User: The target is 8-oxo-dGTP diphosphatase from Pseudomonadota, or possibly one domain of it: MTDIVTGLLLRKGRVLMGSRSKFRRNYAGTWSFPGGHVEPNEMLQCALRRELEEELGVIAKGYSKLMKTETTATRTTEAVSFHHYIVDDWEGTPKNLGDEHSELRWVSFHEACNLPDLAFTDYTEIFQILRKRGDLQ

The starting minibinder has 77 residues: RRRRRRVRIRVTIRRERRDGDDGDPYRIEATDLDTGDSVRYYLPARFFPRGSIRSFARLFASIFRRRFDRFRRRRRR

The two are predicted to dock like this:
């Protein structure tokens, strides 16, 4: 079982996304939300705070679970659970720290829908939910 | 045209009693009827006031089909 947390930082109708580092390609890398793997014996909220601090240099202060996605494929494919959190309050200014992303970008709903490549297919559902909630414009 | 290319899916919706950090969320499960692959979504009930859950499921149908089509393609290594 693989557990992944993501932080959906919301500001002024936009959500923060990062393009994955690409060192050999001419095309834009895939786009994803900040986050990462939950470590053994780590609580989801602890993983969320750790990943956001490591990747963005922010300390999450207000966050709540938006949704969980579980993928079950054939018996030969490992199950993956994604835990998506809305983050609407933090300390610090998001910076592109570490080597996870080549670029950080605040995207609107329209910009998100026009991104050339998304890292995971469930992001489309997330954009729709955020739009209906009024979080994303 | 679209019948010959569409992934056949089943979508089920129910309230799920859960342990942990959510209340009783809605569980939306989409299943690829040809492969048996499935995806489950757990959404807090507060997002779906009175009757809106079915409109979400219908809205997502093409998204579910694209996801399963991608899973089928990934099996080719």
């Amino acid at each position: 079982m693989t557990d992944i947390v993501t932080g959906l930082l919301l500001r002024k109708g936009r959500v923060l996304m990062g393009s994955r580092s690409k060192f050999r390609r001419n095309y834009a890398g895939t786009w994803s939300f900040p986050g990462g793997h939950v470590e053994p014996n780590e609580m989801l909220q602890c993983a969320l705070r750790r990943e956001l601090e490591e990747e963005l240099g922010v300390i999450a202060k207000g966050y709540s679970k938006l949704m969980k996605t579980e993928t079950t494929a054939t018996r030969t494919t490992e199950a993956v659970s994604f835990h998506h959190y809305i983050v609407d309050d933090w300390e610090g200014t998001p910076k592109n720290l570490g080597d996870e992303h080549s670029e950080l970008r605040w995207v609107s709903f329209h910009e998100a829908c026009n991104l050339p490549d998304l890292a995971f297919t469930d992001y489309t559902e997330i954009f729709q939910i955020l739009r209906k909630r009024g979080d994303l414009q | 045209r679209r019948r010959r290319r569409r992934v056949r899916i089943r979508v089920t919706i129910r309230r799920e009693r859960r342990d942990g950090d959510d209340g009783d969320p809605y569980r939306i499960e989409a299943t690829d009827l040809d492969t048996g692959d499935s995806v489950r979504y757990y959404l807090p009930a507060r997002f779906f006031p009175r009757g809106s859950i079915r409109s979400f499921a219908r809205l997502f149908a093409s998204i579910f089909r694209r996801r399963f089509d991608r899973f089928r393609r990934r099996r080719r290594r």

What is the site like?

Model: The target offers an exposed strand, Ser64 to Thr72, beside a helix running from acidic Asp122 and Glu125 to Ile129, Lys132 and Arg133. The binder pairs its third strand with that strand and lays its own helix against the target's. Every structure and every gain, loss or tie here is a computational estimate, not a measurement.

User: Does I63T in the binder improve or worsen binding?

Model: It is predicted to improve it. Ile63, on the binder's helix, packs against the target's Thr124 and Glu125, while threonine only grazes them and Asp122. A smaller, polar side chain may suit these acidic surroundings better. This variant becomes the reference.

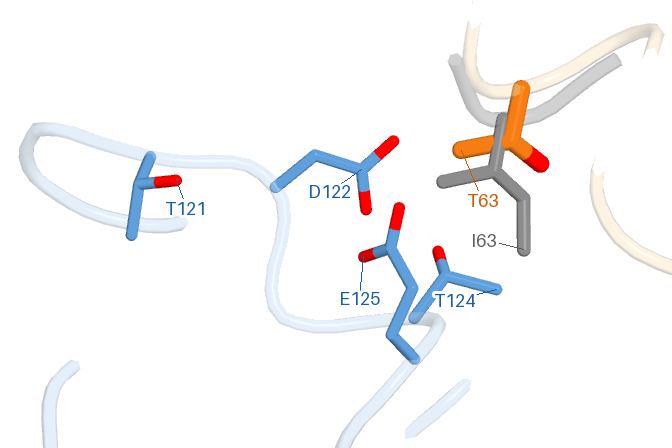
I63T beside target Asp122, Thr124 and Glu125, with the old side chain gray, the new one orange and target residues blue. Each close-up shows one of several predicted models, with close polar atoms joined by dashes; the text follows the consensus of the predictions, so the two can differ.

User: Which binds more strongly, F47Q+F48E+R74W or the reference?

Model: The reference, by prediction. The binder's loop residues Phe47 and Phe48 rest on target Leu66, Arg133 and Lys132, while its Arg74 has no steady partner. The variant yields no reliable pose, so losing aromatic packing is only a possible explanation.

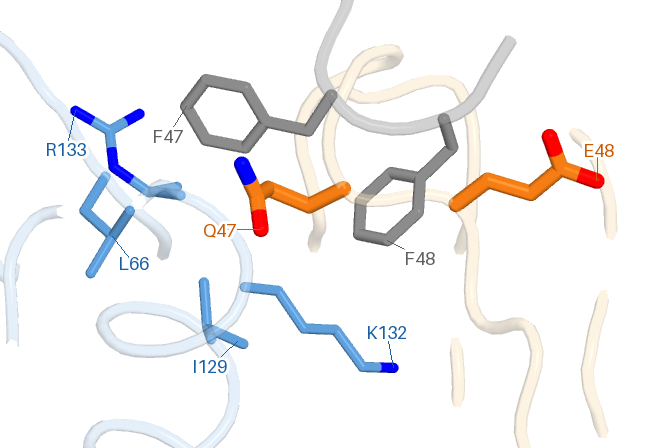
F47Q+F48E with target Leu66, Ile129, Lys132 and Arg133.

User: I can only afford variants that improve binding. Does R40N+R67Q+R74M qualify?

Model: It doesn't; predicted binding is flat, so the reference stays. On the binder's strand, Asn40 keeps the backbone pairing but loses arginine's salt bridge to target Glu70 and hydrogen bond to Thr72. On its helix, Gln67 trades a salt bridge with target Glu125 for a hydrogen bond to Thr121, and position 74 remains unengaged. The contacts don't explain the tie.

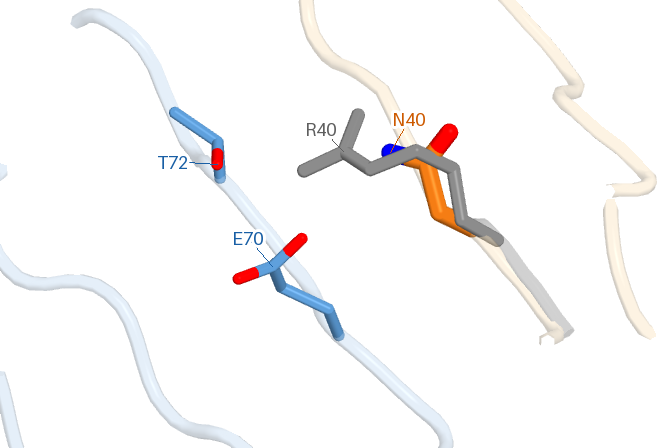
R40N with target Glu70 and Thr72.

User: Does F71M help or hurt?

Model: Neither; it looks neutral in the predictions and isn't kept. The binder's helical Phe71 packs on target Thr71, which methionine merely brushes. The ring seems dispensable here.

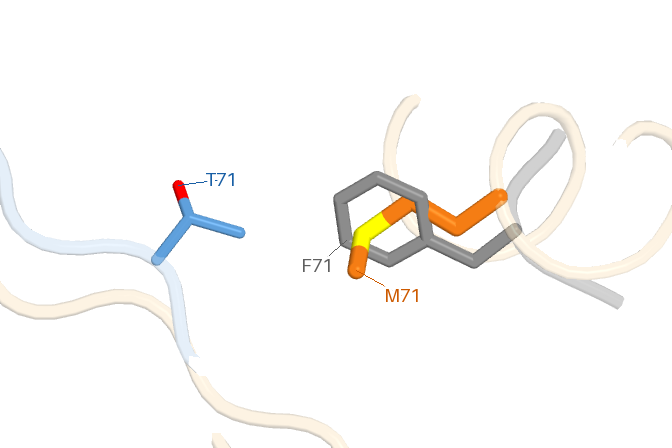
F71M with target Thr71.

User: How does Y41R+F71M rank against the reference?

Model: The variant is predicted to bind more strongly and becomes the reference. The binder's strand residue Tyr41 packs on target Met67, Thr69 and Glu125, hydrogen-bonding to the last. Arginine keeps that packing and forms salt bridges with Asp122 and Glu125. Binder Met71 now lies on target Thr71 and Ala73. Since F71M alone is neutral, the gain probably comes from placing a positive charge between those acids.

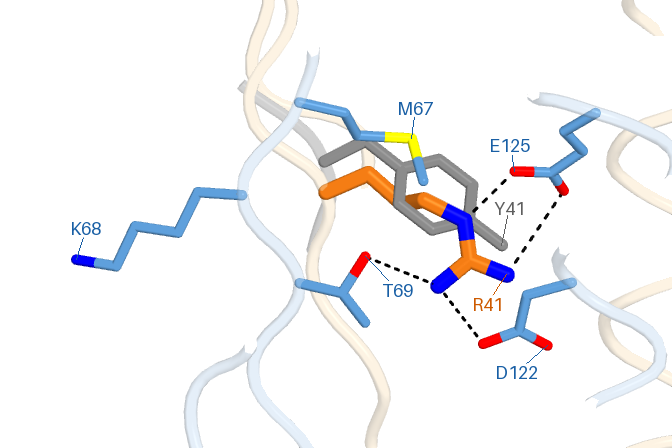
Y41R with target Met67, Thr69, Asp122 and Glu125.

User: Does L43F+F60I+S62R earn a place in my budget?

Model: No, predicted binding goes down. On the binder's strand, Phe43 adds target Ile129 to leucine's contact with Met67. On its helix, Ile60 still touches target Glu125, and position 62 stays unengaged. Packing on target Leu66, Glu70 and Lys132 is lost elsewhere, but no single mutation can be blamed.

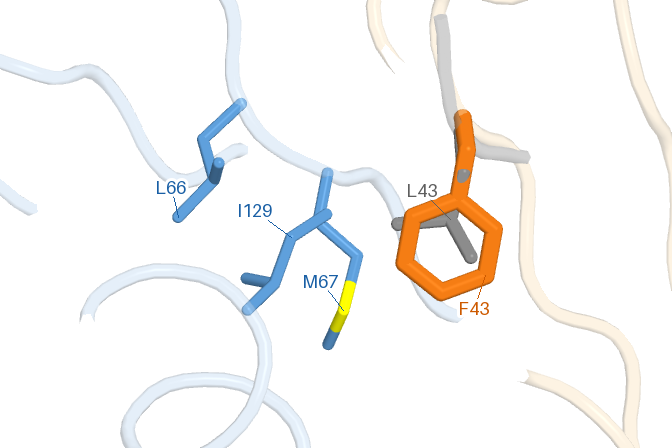
L43F with target Leu66, Met67 and Ile129.

User: Is F60I alone better or worse?

Model: Worse, in the model. Both side chains meet target Glu125, but the binder's Phe56 loses its hold on target Lys132. The ring at 60 may help seat the binder's helix.

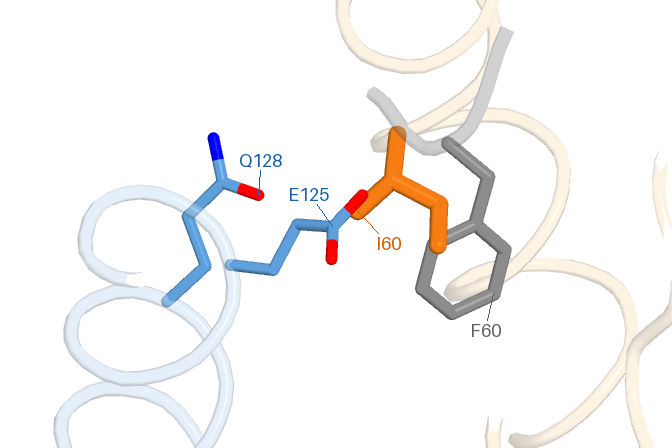
F60I with target Glu125 and Gln128.

User: Which is stronger, R18N+S38T+F56L or the reference?

Model: The variant appears stronger in the predictions and is the new reference. Binder loop position 18 has no steady contact either way, and Thr38 preserves serine's backbone pairing with target Thr72. Helical Leu56 keeps target Lys132 but releases Ile129. Meanwhile, binder Asp21 gains a hydrogen bond to target Tyr85, and binder Phe47 and Phe48 settle on target Ser64 and Leu66. The loops may fit better, though the mutations' shares can't be separated.

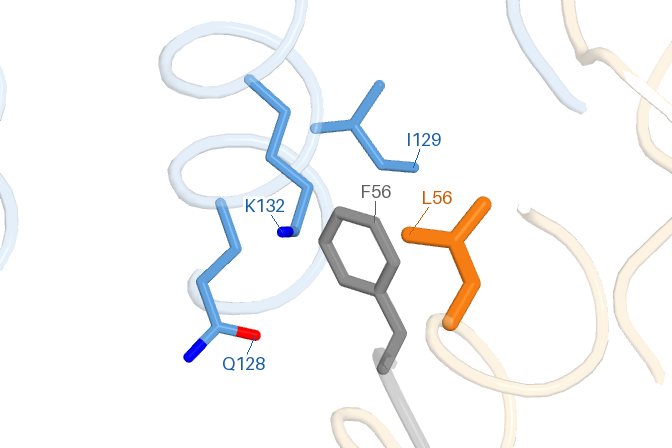
F56L with target Gln128, Ile129 and Lys132.

User: Is F60Y+T63L+M71T worth funding?

Model: No, predicted binding falls sharply. Binder Tyr60 gains a hydrogen bond to target Glu125 but leaves Ile129. Leu63 cannot make the bond that binder Thr63 now forms with that glutamate, and threonine at binder position 71 loses methionine's packing on target Thr71 and Ala73. The new loop contacts also vanish, and any of these losses could contribute.

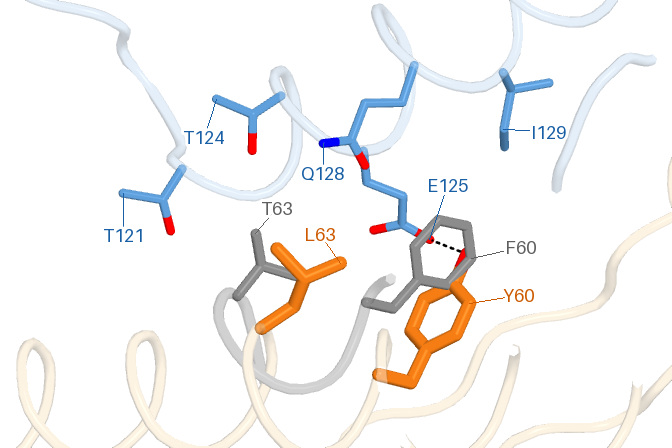
T63L+F60Y with target Thr124, Glu125, Gln128 and Ile129.

User: Does F60Y+T63S improve or worsen binding?

Model: It is predicted to worsen it greatly. Binder Tyr60 hydrogen-bonds to target Gln128 and again abandons Ile129, while Ser63 scarcely reaches target Glu125. The added hydroxyl at 60 seems a poor trade for hydrophobic packing, although serine may share the blame.

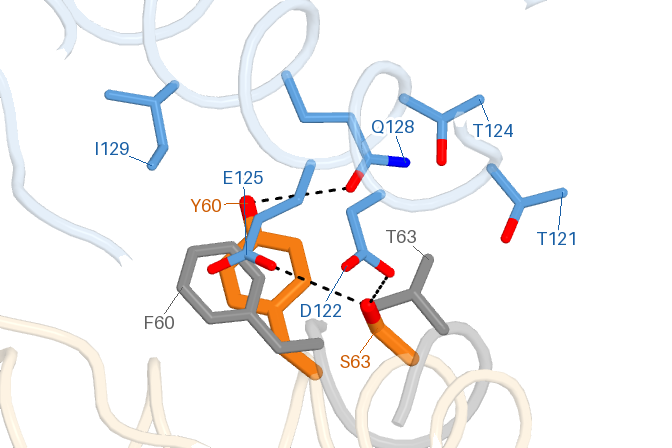
F60Y+T63S with target Asp122, Glu125, Gln128 and Ile129.

User: How does L43F alone compare with the reference?

Model: The reference is predicted to bind far more strongly. Binder Phe43 keeps target Met67 and adds Ile129, which binder Leu56 also regains. Those contacts don't explain the drop; perhaps the ring is too bulky where the target's strand and helix meet.

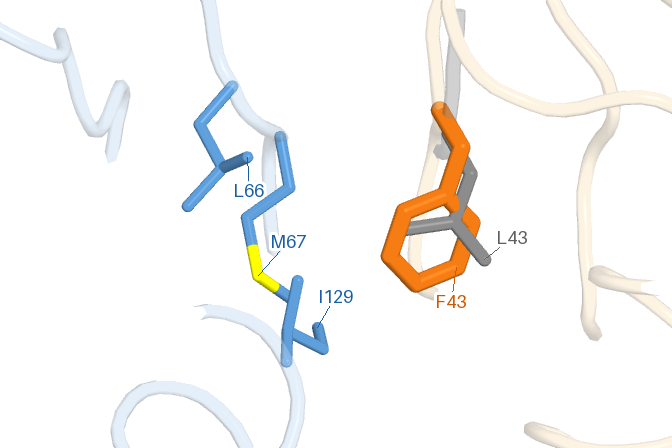
L43F with target Leu66, Met67 and Ile129.

User: Does R41K+L43F+R67F qualify for the budget?

Model: It doesn't; modelled binding goes down. Binder Lys41 keeps the salt bridge to target Asp122 and hydrogen-bonds to Thr69, but loses Glu125. Phe43 stays on target Met67. Phe67 packs on target Thr71, giving up arginine's hydrogen bond there and its salt bridge to Asp122. Poorer charge pairing may matter, but L43F is already costly alone.

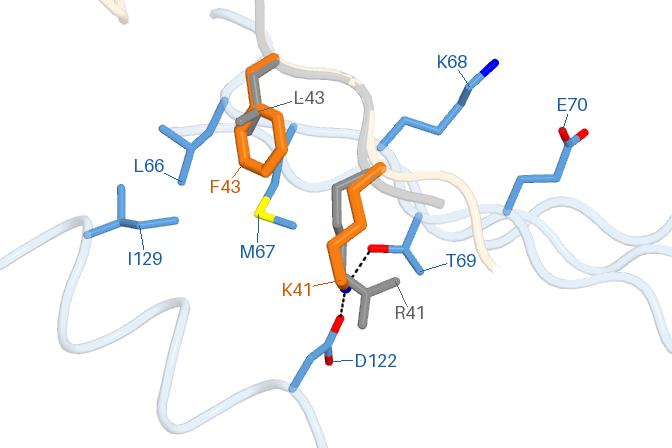
R41K+L43F with target Met67, Thr69, Asp122 and Ile129.

User: Does R40N+Y42I+F60L help or hurt?

Model: It hurts considerably, by prediction. Binder Asn40 loses the side-chain bonds to target Glu70 and Thr72. Ile42, on the same strand, still packs on target Lys68 and Glu70 but lacks tyrosine's hydrogen bond to Glu70. Leu60 loses target Ile129. Backbone pairing survives, which suggests it isn't enough by itself.

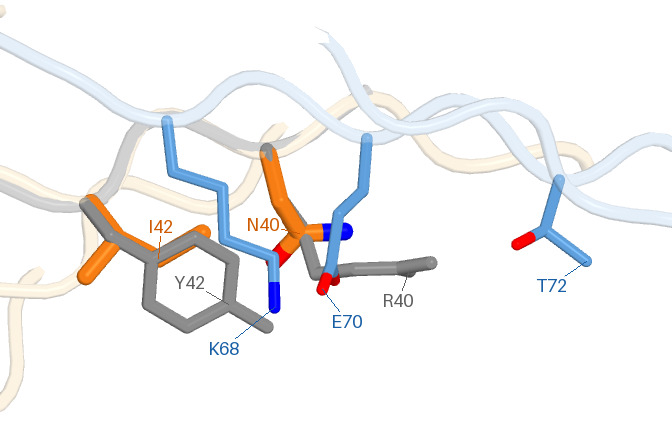
Y42I+R40N with target Lys68, Glu70 and Thr72.

User: Rank Y42K against the reference.

Model: The reference is expected to bind much more strongly. Binder Lys42 retains only the backbone bond to target Lys68 and forms no salt bridge with Glu70. Tyrosine probably fits because its ring lies across both side chains while its hydroxyl bonds to the glutamate.

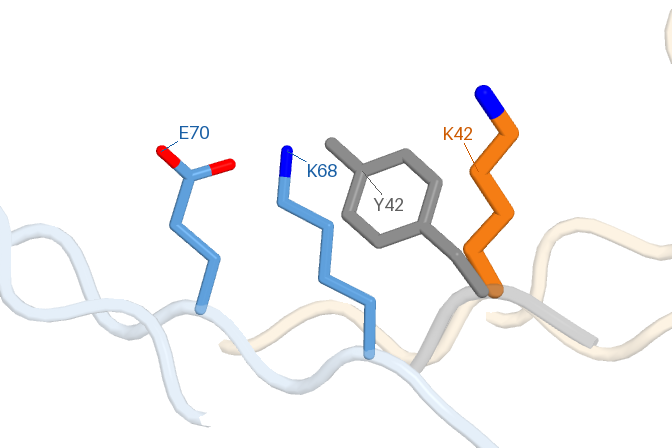
Y42K with target Lys68 and Glu70.

User: Should I spend on Y42S+F47L+F48A?

Model: No, predicted binding drops steeply. Binder Ser42 likewise keeps only backbone pairing. Leu47 shifts from target Ser64 and Lys65 to Leu66 and Arg133, while Ala48 loses phenylalanine's packing on target Leu66 and Ile129. Aromatic cover disappears in both strand and loop, so either could be responsible.

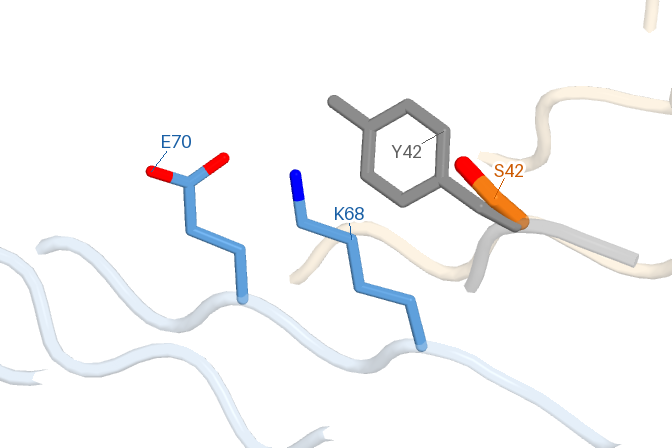
Y42S with target Lys68 and Glu70.

User: Is L43Y+R67F better or worse for binding?

Model: Much worse, according to the model. Binder Tyr43 touches target Met67 and Ile129, as phenylalanine can, and Phe67 again replaces polar bonds to target Thr71 and Asp122 with packing on Thr71. This fits crowding at 43, though the lost charge may also count.

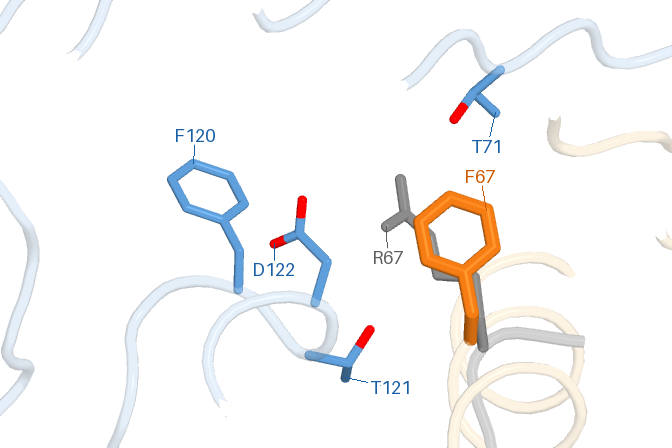
R67F with target Thr71, Thr121 and Asp122.

User: Which binds more strongly, S52E+R54E+R75A or the reference?

Model: The variant, by prediction, so it becomes the reference. All these mutations lie on the binder's helix. The binder's Arg75 hydrogen-bonds to target Thr74 but sits close to the target's own Arg75; alanine gives up the bond and keeps the packing without the like charge. Binder Glu52 just grazes target Lys132, position 54 stays unengaged, and Leu56 regains target Ile129. Reduced repulsion is plausible, though no mutation is isolated.

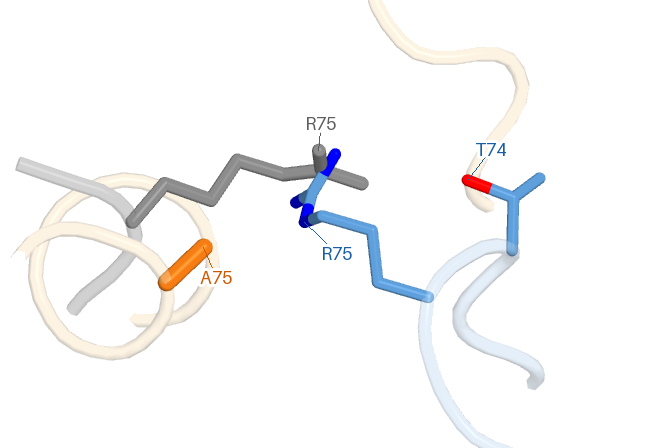
R75A with target Thr74 and Arg75.

User: Does F47L+E52G+F60L make the budget?

Model: It doesn't; computed binding goes down. Binder Leu47 packs on target Leu66, where phenylalanine only skims nearby residues, and Gly52, like glutamate, hardly meets target Lys132. Leu60 loses target Ile129. Binder Phe48 also leaves target Leu66 and Ile129, and binder Thr63 loses its bond to Glu125. New contacts with target Lys65 apparently don't compensate.

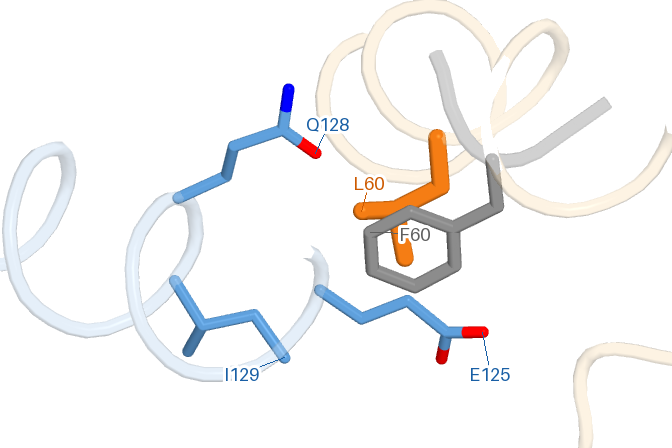
F60L with target Glu125, Gln128 and Ile129.

User: Which design is best overall?

Model: The one carrying R18N+S38T+Y41R+S52E+R54E+F56L+I63T+F71M+R75A. It has a confidently modelled interface and is predicted to bind far better than the start: RRRRRRVRIRVTIRRERNDGDDGDPYRIEATDLDTGDTVRRYLPARFFPRGEIESLARLFASTFRRRFDRMRRRARR

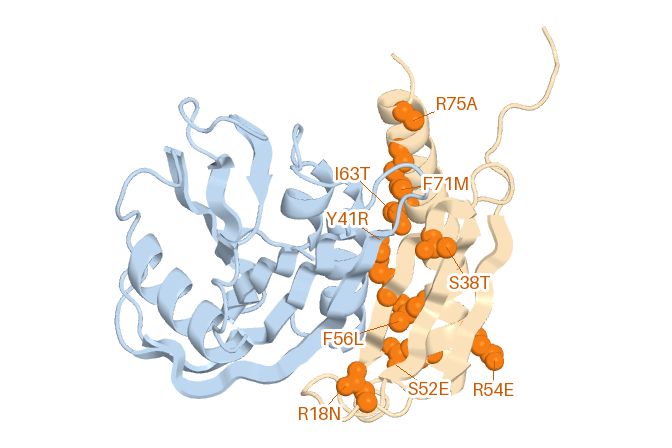
The final complex, with the target pale blue, the binder pale orange and side chains that differ from the start as orange spheres.

User: What does this target want from a binder?

Model: The predictions favor a strand paired with target Lys68, Glu70 and Thr72 through binder positions 42, 40 and 38, with tyrosine at 42 covering the lysine and glutamate. They favor arginine at binder position 41, facing target Asp122 and Glu125, supported by small, polar Thr63. Binder Arg40 and Arg67 also pair with target acids, but replacing both in one variant is neutral, so their importance is less certain.

Around target Leu66, Met67 and Ile129, the preference is for leucine at binder position 43 and phenylalanine at 60, and probably at 48 too. The predictions argue against rings at 43, replacing Tyr42 or Phe60 and, more tentatively, putting positive charge beside the target's Arg75.